User: The target is a cyanobacterial [2Fe-2S] ferredoxin: MASSYQVRLYNQAEGIDKTFEVPDATSILETAEEQGMELPYSCRQGICSTCTVKTILQGRGYANEGEVDQSEGSALSEEQIAQGYVLICIAHPLSNCVFETHKEVEVLN
The starting nanobody is: DVQLQESGGGLVQAGGSLRLSCAASGSGSYIVSMGWWRQAPGKEREFVARIDYERIIDLADSVKGRFTISIDSAENTLALQMNRLKPEDTAVYYCFAVLRRRYWGQGTQVTVSS

Co-folded model of the target and the binder:
């Protein structure tokens, strides 16, 4: 039985605040594009960092989820992954998630 | 990759306490989150508790006020203190850790008798 998770994508500067259901077998980016969203991407294979977003924990311990399977990607270091960065072009949700979009600049050298 | 080994399960009377431990090996210090799920016979696995890299703790409503989760980063060991146990807490408890993907332990049985 397939699970789905609620994913919220947020970025005040870009005018983005949208929540939608993502099946756990579908990438977050693909589902967002099906919702008509335009988000940064390039390779779509997890080998570049263009589609990087960052987990938002909603502060105060609320919505502390944000777990994904992004094992298909290699562009982020283990440290960056531990800091909450996610490649949405290949990431699949393992929980409800809240992300701030347009975060590539934070993971560039 | 990460290997997880649970310990501390067992049989306890209702109202009693148990402390579960989970030792993580093979990964180093870059874990996104760790925690526990449980599965009672004939039921789907359900979330119990997690602690993330910011040390923010999330607990399932059914265990709030009774369970406490903690991590000893020096020993890379996760603990779940379970107090005021009820028969409905009877389940196999699985430790998990998330890095690029979610890893599971083999589970430890907790049985709460009345």
């Amino acid at each position: 039985m397939a699970s789905s998770y609620q994913v919220r994508l947020y970025n005040q500067a870009e005018g983005i605040d949208k929540t939608f259901e993502v099946p756990d077998a579908t990438s977050i980016l693909e589902t967002a594009e099906e919702q008509g969203m335009e988000l940064p991407y390039s390779c779509r294979q997890g080998i570049c960092s263009t589609c990087t977003v960052k987990t938002i924990l909603q502060g105060r311990g609320y919505a502390n989820e944000g777990e994904v399977d992004q094992s298909e990607g290699s562009a982020l270091s283990e440290e960056q992954i531990a800091q909450g960065y996610v490649l949405i072009c290949i990431a699949h949700p393992l929980s409800n998630c809240v992300f701030e979009t347009h975060k590539e600049v934070e993971v560039l050298n | 990759d990460v290997q997880l080994q649970e310990s501390g399960g067992g049989l306890v009377q209702a109202g009693g306490s148990l402390r579960l431990s989970c030792a993580a090996s093979g990964s180093g210090s870059y874990i996104v989150s760790m925690g526990w799920w449980r599965q009672a016979p004939g039921k789907e696995r359900e979330f119990v508790a997690r602690i993330d890299y910011e040390r923010i703790i999330d607990l399932a409503d059914s265990v709030k006020g009774r369970f406490t989760i903690s991590i000893d980063s020096a020993e890379n060991t996760l603990a779940l203190q379970m107090n005021r146990l009820k028969p409905e807490d009877t389940a196999v408890y699985y430790c998990f850790a998330v890095l690029r993907r979610r890893y599971w332990g083999q589970g430890t049985q907790v049985t709460v008798s009345s």
How does it sit?

Reply: All structures and outcomes here come from computation, not experiment. Numbering runs sequentially along each chain. The nanobody's CDR1 rests on the target's helix around Glu78 to Ala82, and CDR2 reaches Asn64, Glu65 and Gln83. CDR3 follows the target's loop from Glu67 to Ser71, with the binder's Arg102 forming a salt bridge to Glu67.

User: What do Y53G and V98F do to the binder?

Reply: Tyr53 lies against the target's Ala82 and Gln83, and Val98 against its Glu67. The model finds this variant far less likely to bind, with no reliable pose. Lost ring contact or crowding by phenylalanine could be responsible.

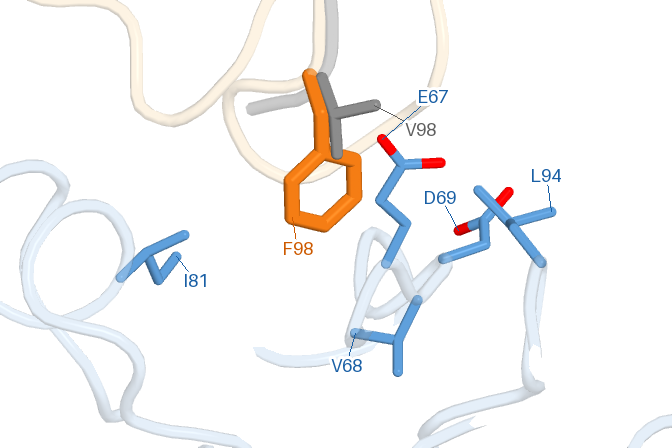
V98F overlaid on the earlier pose near target Glu67, with the old side chain gray, the new orange and target residues blue. Only one of the repeated predictions is pictured each time, with dashes for its possible hydrogen bonds; a bond that most other predictions lack is treated as absent in the text.

User: And Y30R with F96R?

Reply: Tyr30 covers the target's Glu78, Glu79 and Ala82, while Phe96 grazes its Glu67. Predicted binding becomes much less likely, and the placement is uncertain. Positive charge near glutamates apparently cannot substitute for both rings.

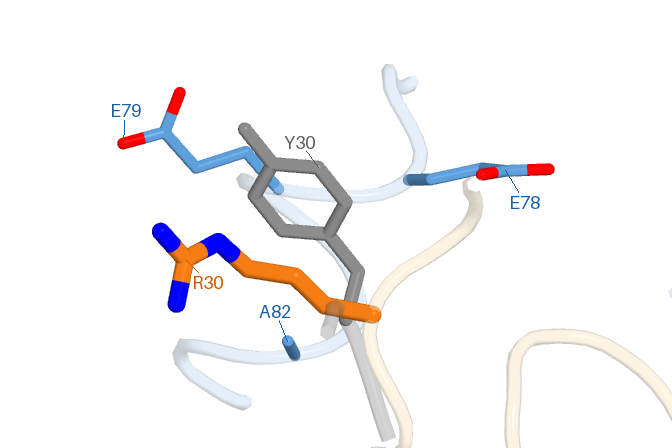
Y30R overlaid on the earlier pose beside target Glu78, Glu79 and Ala82.

User: What about S33N and L99F?

Reply: Ser33 hydrogen-bonds to the target's Glu67, and Leu99 brushes its Val68 and Ile81. By the model, binding is less likely. No dependable pose emerges, perhaps because either larger side chain fits poorly.

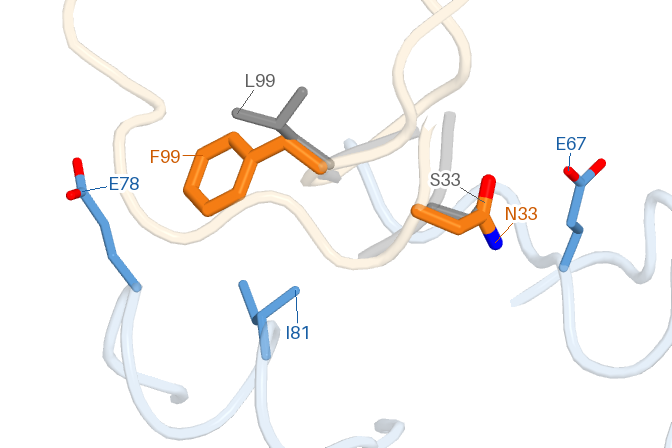
L99F and S33N with target Glu67, Glu78 and Ile81.

User: How do I31M and Y53F fare?

Reply: Ile31 just reaches the target's Ala82, and Tyr53 hydrogen-bonds to its Gln83 backbone. This variant is predicted to be more likely to bind and becomes the working design. Met31 remains peripheral, Phe53 rests on Gln83 without the hydrogen bond, and the binder's Leu99 now presses against Glu78 and Ile81. That closer fit may explain the gain.

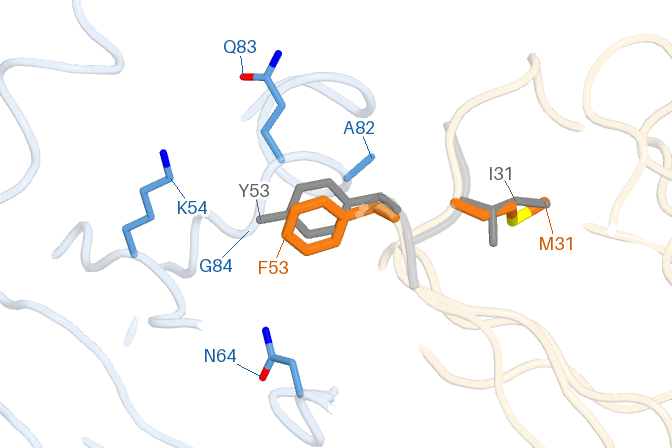
Y53F and I31M near target Ala82 and Gln83.

User: What happens with Y30E and R100L?

Reply: Tyr30 sits on the target helix. Arg100 leans on the target's Ser71 and Ile81 and hydrogen-bonds to its backbone at Gln70, Ser71, Gly73 and Leu76. The modelled chance of binding falls sharply, with no clear pose. Glutamate may repel the acidic helix, and leucine offers no side-chain hydrogen bonds.

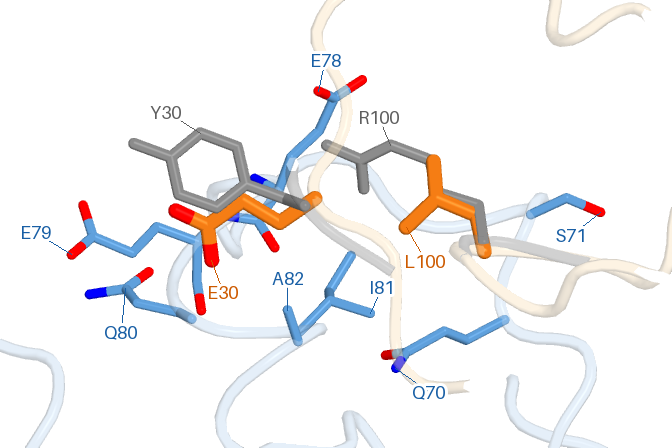
R100L and Y30E overlaid on the earlier pose near target Ser71, Glu78 and Ile81.

User: And F53Y plus D58E?

Reply: Phe53 touches the target's Gln83, and Asp58 lies near its similarly charged Glu65. Binding is less likely, by the model. Tyr53 contacts Ala82 and Gln83, while Glu58 only skims Ala63 and Asn64. These contacts don't explain the decline.

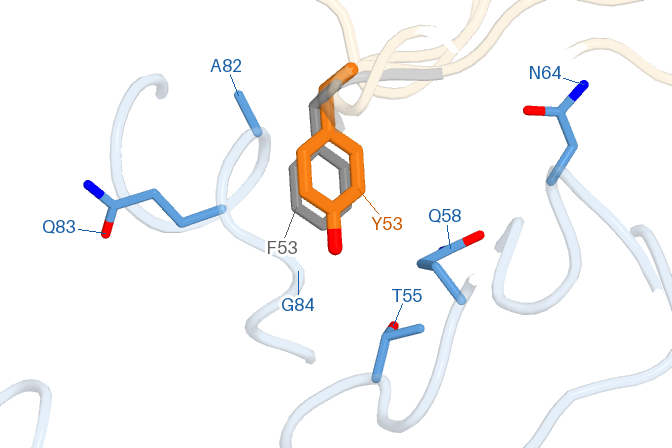
F53Y near target Ala82 and Gln83.

User: What of D52K with R100G?

Reply: Asp52 grazes the target's Leu57, and Arg100 reaches across its Ser71 and Ile81. The model rates the pair less likely to bind. Lys52 gains a salt bridge to the target's Glu65, but Gly100 keeps only its backbone bonds with Gln70 and Ser71. Losing the long side chain, along with some packing elsewhere, probably outweighs the bridge.

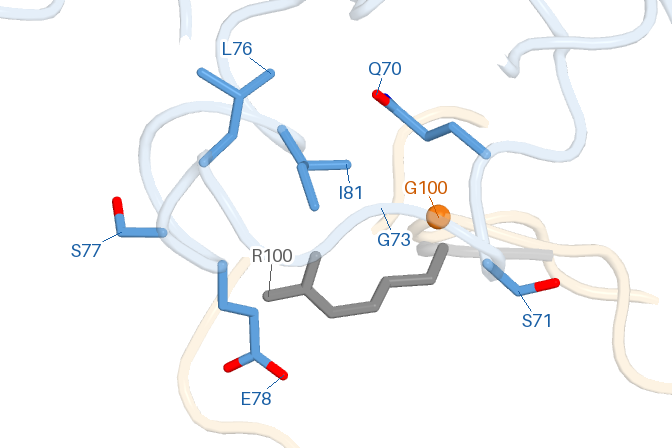
R100G with target Gln70, Ser71 and Ile81.

User: Suppose the binder takes M31Y and L99Y?

Reply: Met31 lightly meets the target's Ala82, and Leu99 nestles against its Glu78 and Ile81. The variant is far less likely to bind in the model, which cannot place it reliably. The rings may be too bulky beside the helix.

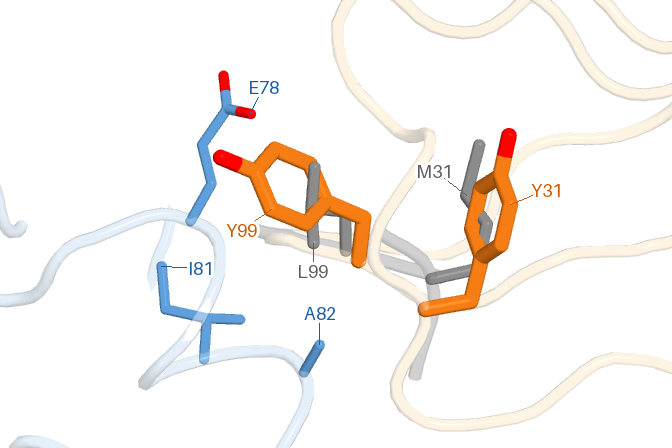
L99Y and M31Y beside target Glu78, Ile81 and Ala82.

User: How about Y30S and F53H?

Reply: Tyr30 rests on the target's Glu78, Glu79 and Ala82, and Phe53 on its Gln83. Predicted binding is much less likely, leaving no settled pose. Smaller, more polar residues plausibly cover the helix less well.

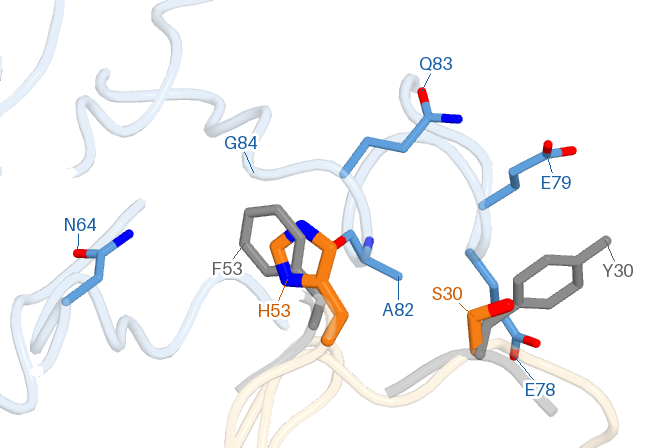
F53H and Y30S overlaid on the earlier pose near target Glu78, Ala82 and Gln83.

User: What do V32Y and F96Y do?

Reply: Val32 touches the target's Ile81, and Phe96 hardly reaches its Glu67. By the model, this variant is more likely to bind, so it becomes the working design. Tyr32 spreads across the target's Thr55, Gly66, Glu67, Ala82 and Gly84, hydrogen-bonding to the backbone of Glu65 and Gly66. Tyr96 hydrogen-bonds to Glu67, and the binder's Leu99 adds contact with Ala82. Both tyrosines seem to suit a surface offering room and polar partners, though their contributions cannot be separated.

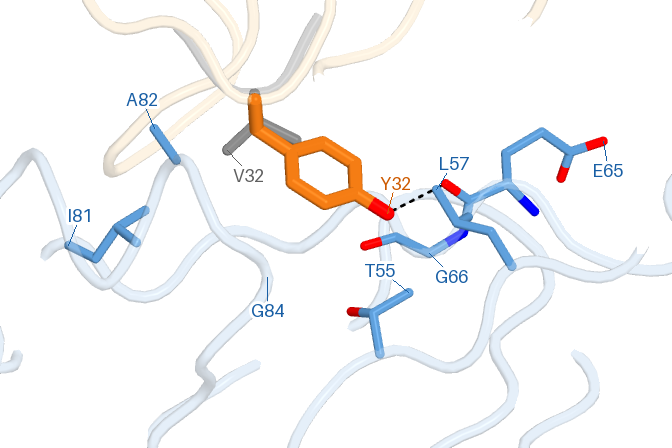
V32Y among target Thr55, Glu65, Gly66, Ala82 and Gly84.

User: And Y30E with R101P?

Reply: Tyr30 now touches the target's Glu79, and Arg101 lies along its Asp69 and Ser71. The computed likelihood of binding drops steeply, and the pose is unresolved. The pair adds negative charge against an acidic surface, and proline may distort CDR3.

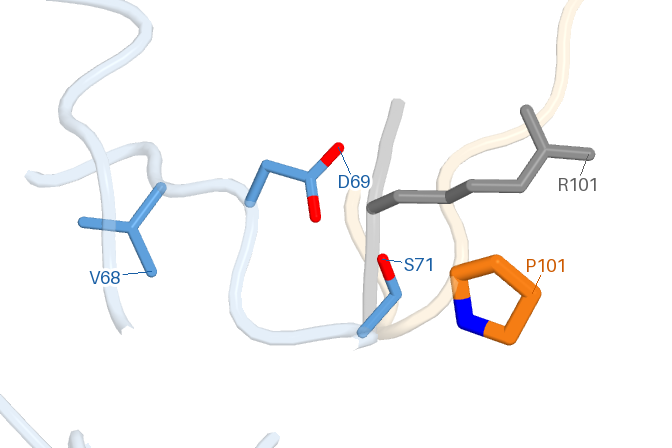
R101P overlaid on the earlier pose near target Asp69 and Ser71.

User: What about Y32H and L99P?

Reply: Tyr32 spans the target's Gly66 loop and helix end, while Leu99 meets its Glu78, Ile81 and Ala82. The model makes binding far less likely and finds no convincing pose. Histidine probably lacks tyrosine's reach, and proline could bend the loop.

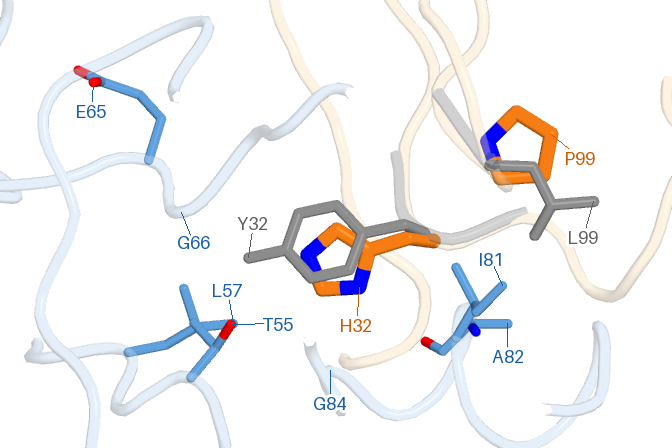
Y32H and L99P overlaid on the earlier pose near target Gly66, Ile81 and Ala82.

User: How do M31I and I56G turn out?

Reply: Met31 brushes the target's Ala82, and Ile56 has no lasting contact. Binding is predicted to be much less likely, with no trustworthy placement. Such sparse contacts don't explain it, though glycine might loosen CDR2.

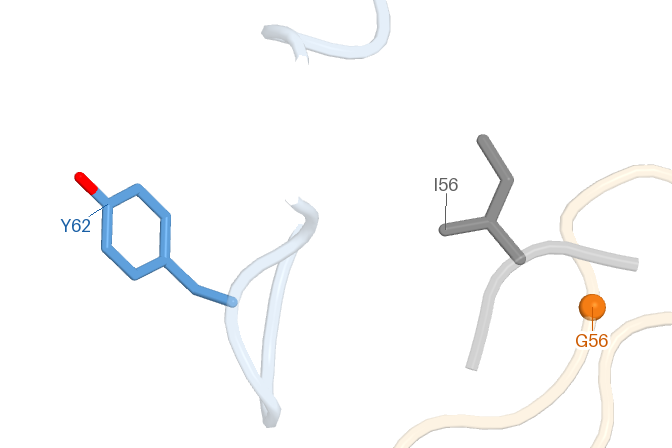
I56G with target Tyr62.

User: And Y96Q plus R101Y?

Reply: Tyr96 hydrogen-bonds to the target's Glu67, and Arg101 rests on its Asp69 and Ser71. This pair is far less likely to bind, by the model, and its pose is uncertain. Glutamine may miss Glu67, while tyrosine removes a positive charge beside Asp69.

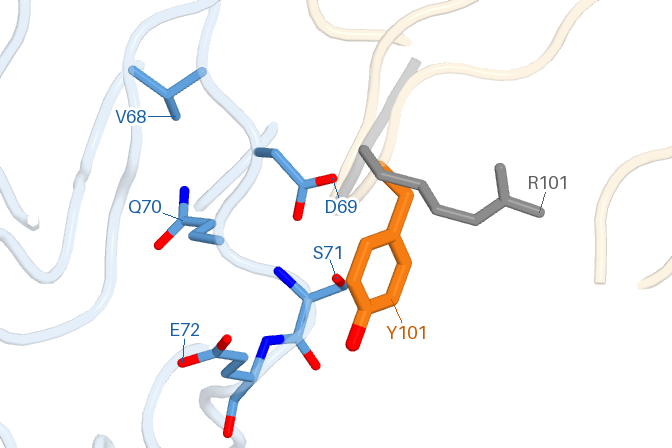
R101Y overlaid on the earlier pose near target Asp69 and Ser71.

User: What follows from I56L and L99Y?

Reply: Ile56 makes no consistent contact, while Leu99 fits against the target's Glu78, Ile81 and Ala82. Modelled binding becomes much less likely. Leu56 grazes the target's Leu57, and Tyr99 keeps Glu78 and Ile81 but loses Ala82. That small change hardly explains the drop, although every variant with an aromatic residue at 99 has lost ground.

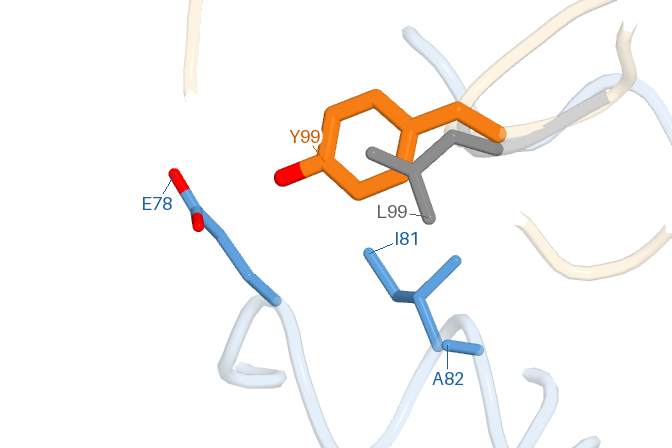
L99Y beside target Glu78, Ile81 and Ala82.

User: What about I56M with R102I?

Reply: Ile56 stays mostly clear of the target. Arg102 forms a salt bridge with the target's Glu67, touches its Leu94 and hydrogen-bonds to that residue's backbone. The model judges binding far less likely and gives no firm pose. Isoleucine can make neither polar interaction, a plausible cause.

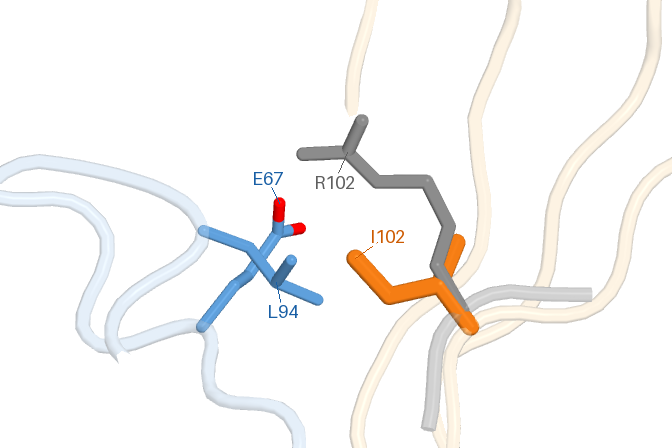
R102I overlaid on the earlier pose near target Glu67 and Leu94.

User: And G28K with R100K?

Reply: Gly28 skims the target's Glu78. Arg100 touches its Ser71 and Ile81 and bonds to its backbone at Gln70, Ser71 and Leu76. The variant is more likely to bind, by the model, and becomes the working design. Lys100 keeps those contacts except Leu76, while Lys28 only grazes Glu78. The binder's Ser29 gains contact with Glu78, and its Tyr30 shifts from Glu79 to Ala82, though Phe53 and Tyr96 lose some packing. Extra positive charge near the acidic helix may help, but the contacts don't settle why.

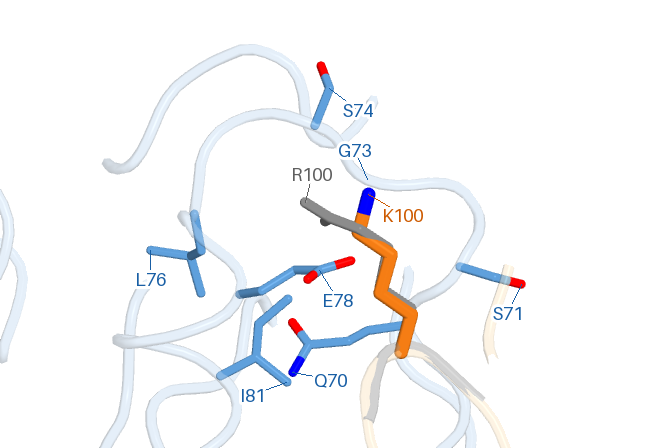
R100K with target Gln70, Ser71, Leu76 and Ile81.

User: Which design is best overall?

Reply: The one carrying G28K, I31M, V32Y, Y53F, F96Y and R100K: DVQLQESGGGLVQAGGSLRLSCAASGSKSYMYSMGWWRQAPGKEREFVARIDFERIIDLADSVKGRFTISIDSAENTLALQMNRLKPEDTAVYYCYAVLKRRYWGQGTQVTVSS
By the model, it is far more likely to bind than the starting design, and its interface is confidently predicted.

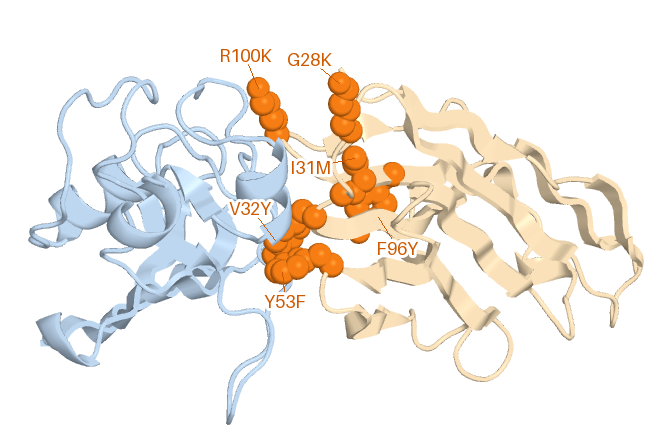
The final complex, with the target pale blue, the binder pale orange and changed side chains as orange spheres.

User: What does this target want from a binder?

Reply: Replacements came in pairs, so single-position preferences are inferences. The predictions favor surrounding the target's Glu67 with hydrogen-bond donors and positive charge, supplied by the binder's Ser33, Tyr96 and Arg102. They favor Tyr32 reaching the target's backbone at Glu65 and Gly66, and Tyr30, Phe53 and Leu99 covering its helix. Along the target's Asp69 to Ser71, they favor long, basic side chains, Lys100 and Arg101, with the backbone at 100 paired to the target's.

They argue against acidic or small residues at binder position 30, aromatics at 99, proline in CDR3, and removing the positive charges at 100 to 102. Even Ile56, with little direct contact, looks best left alone.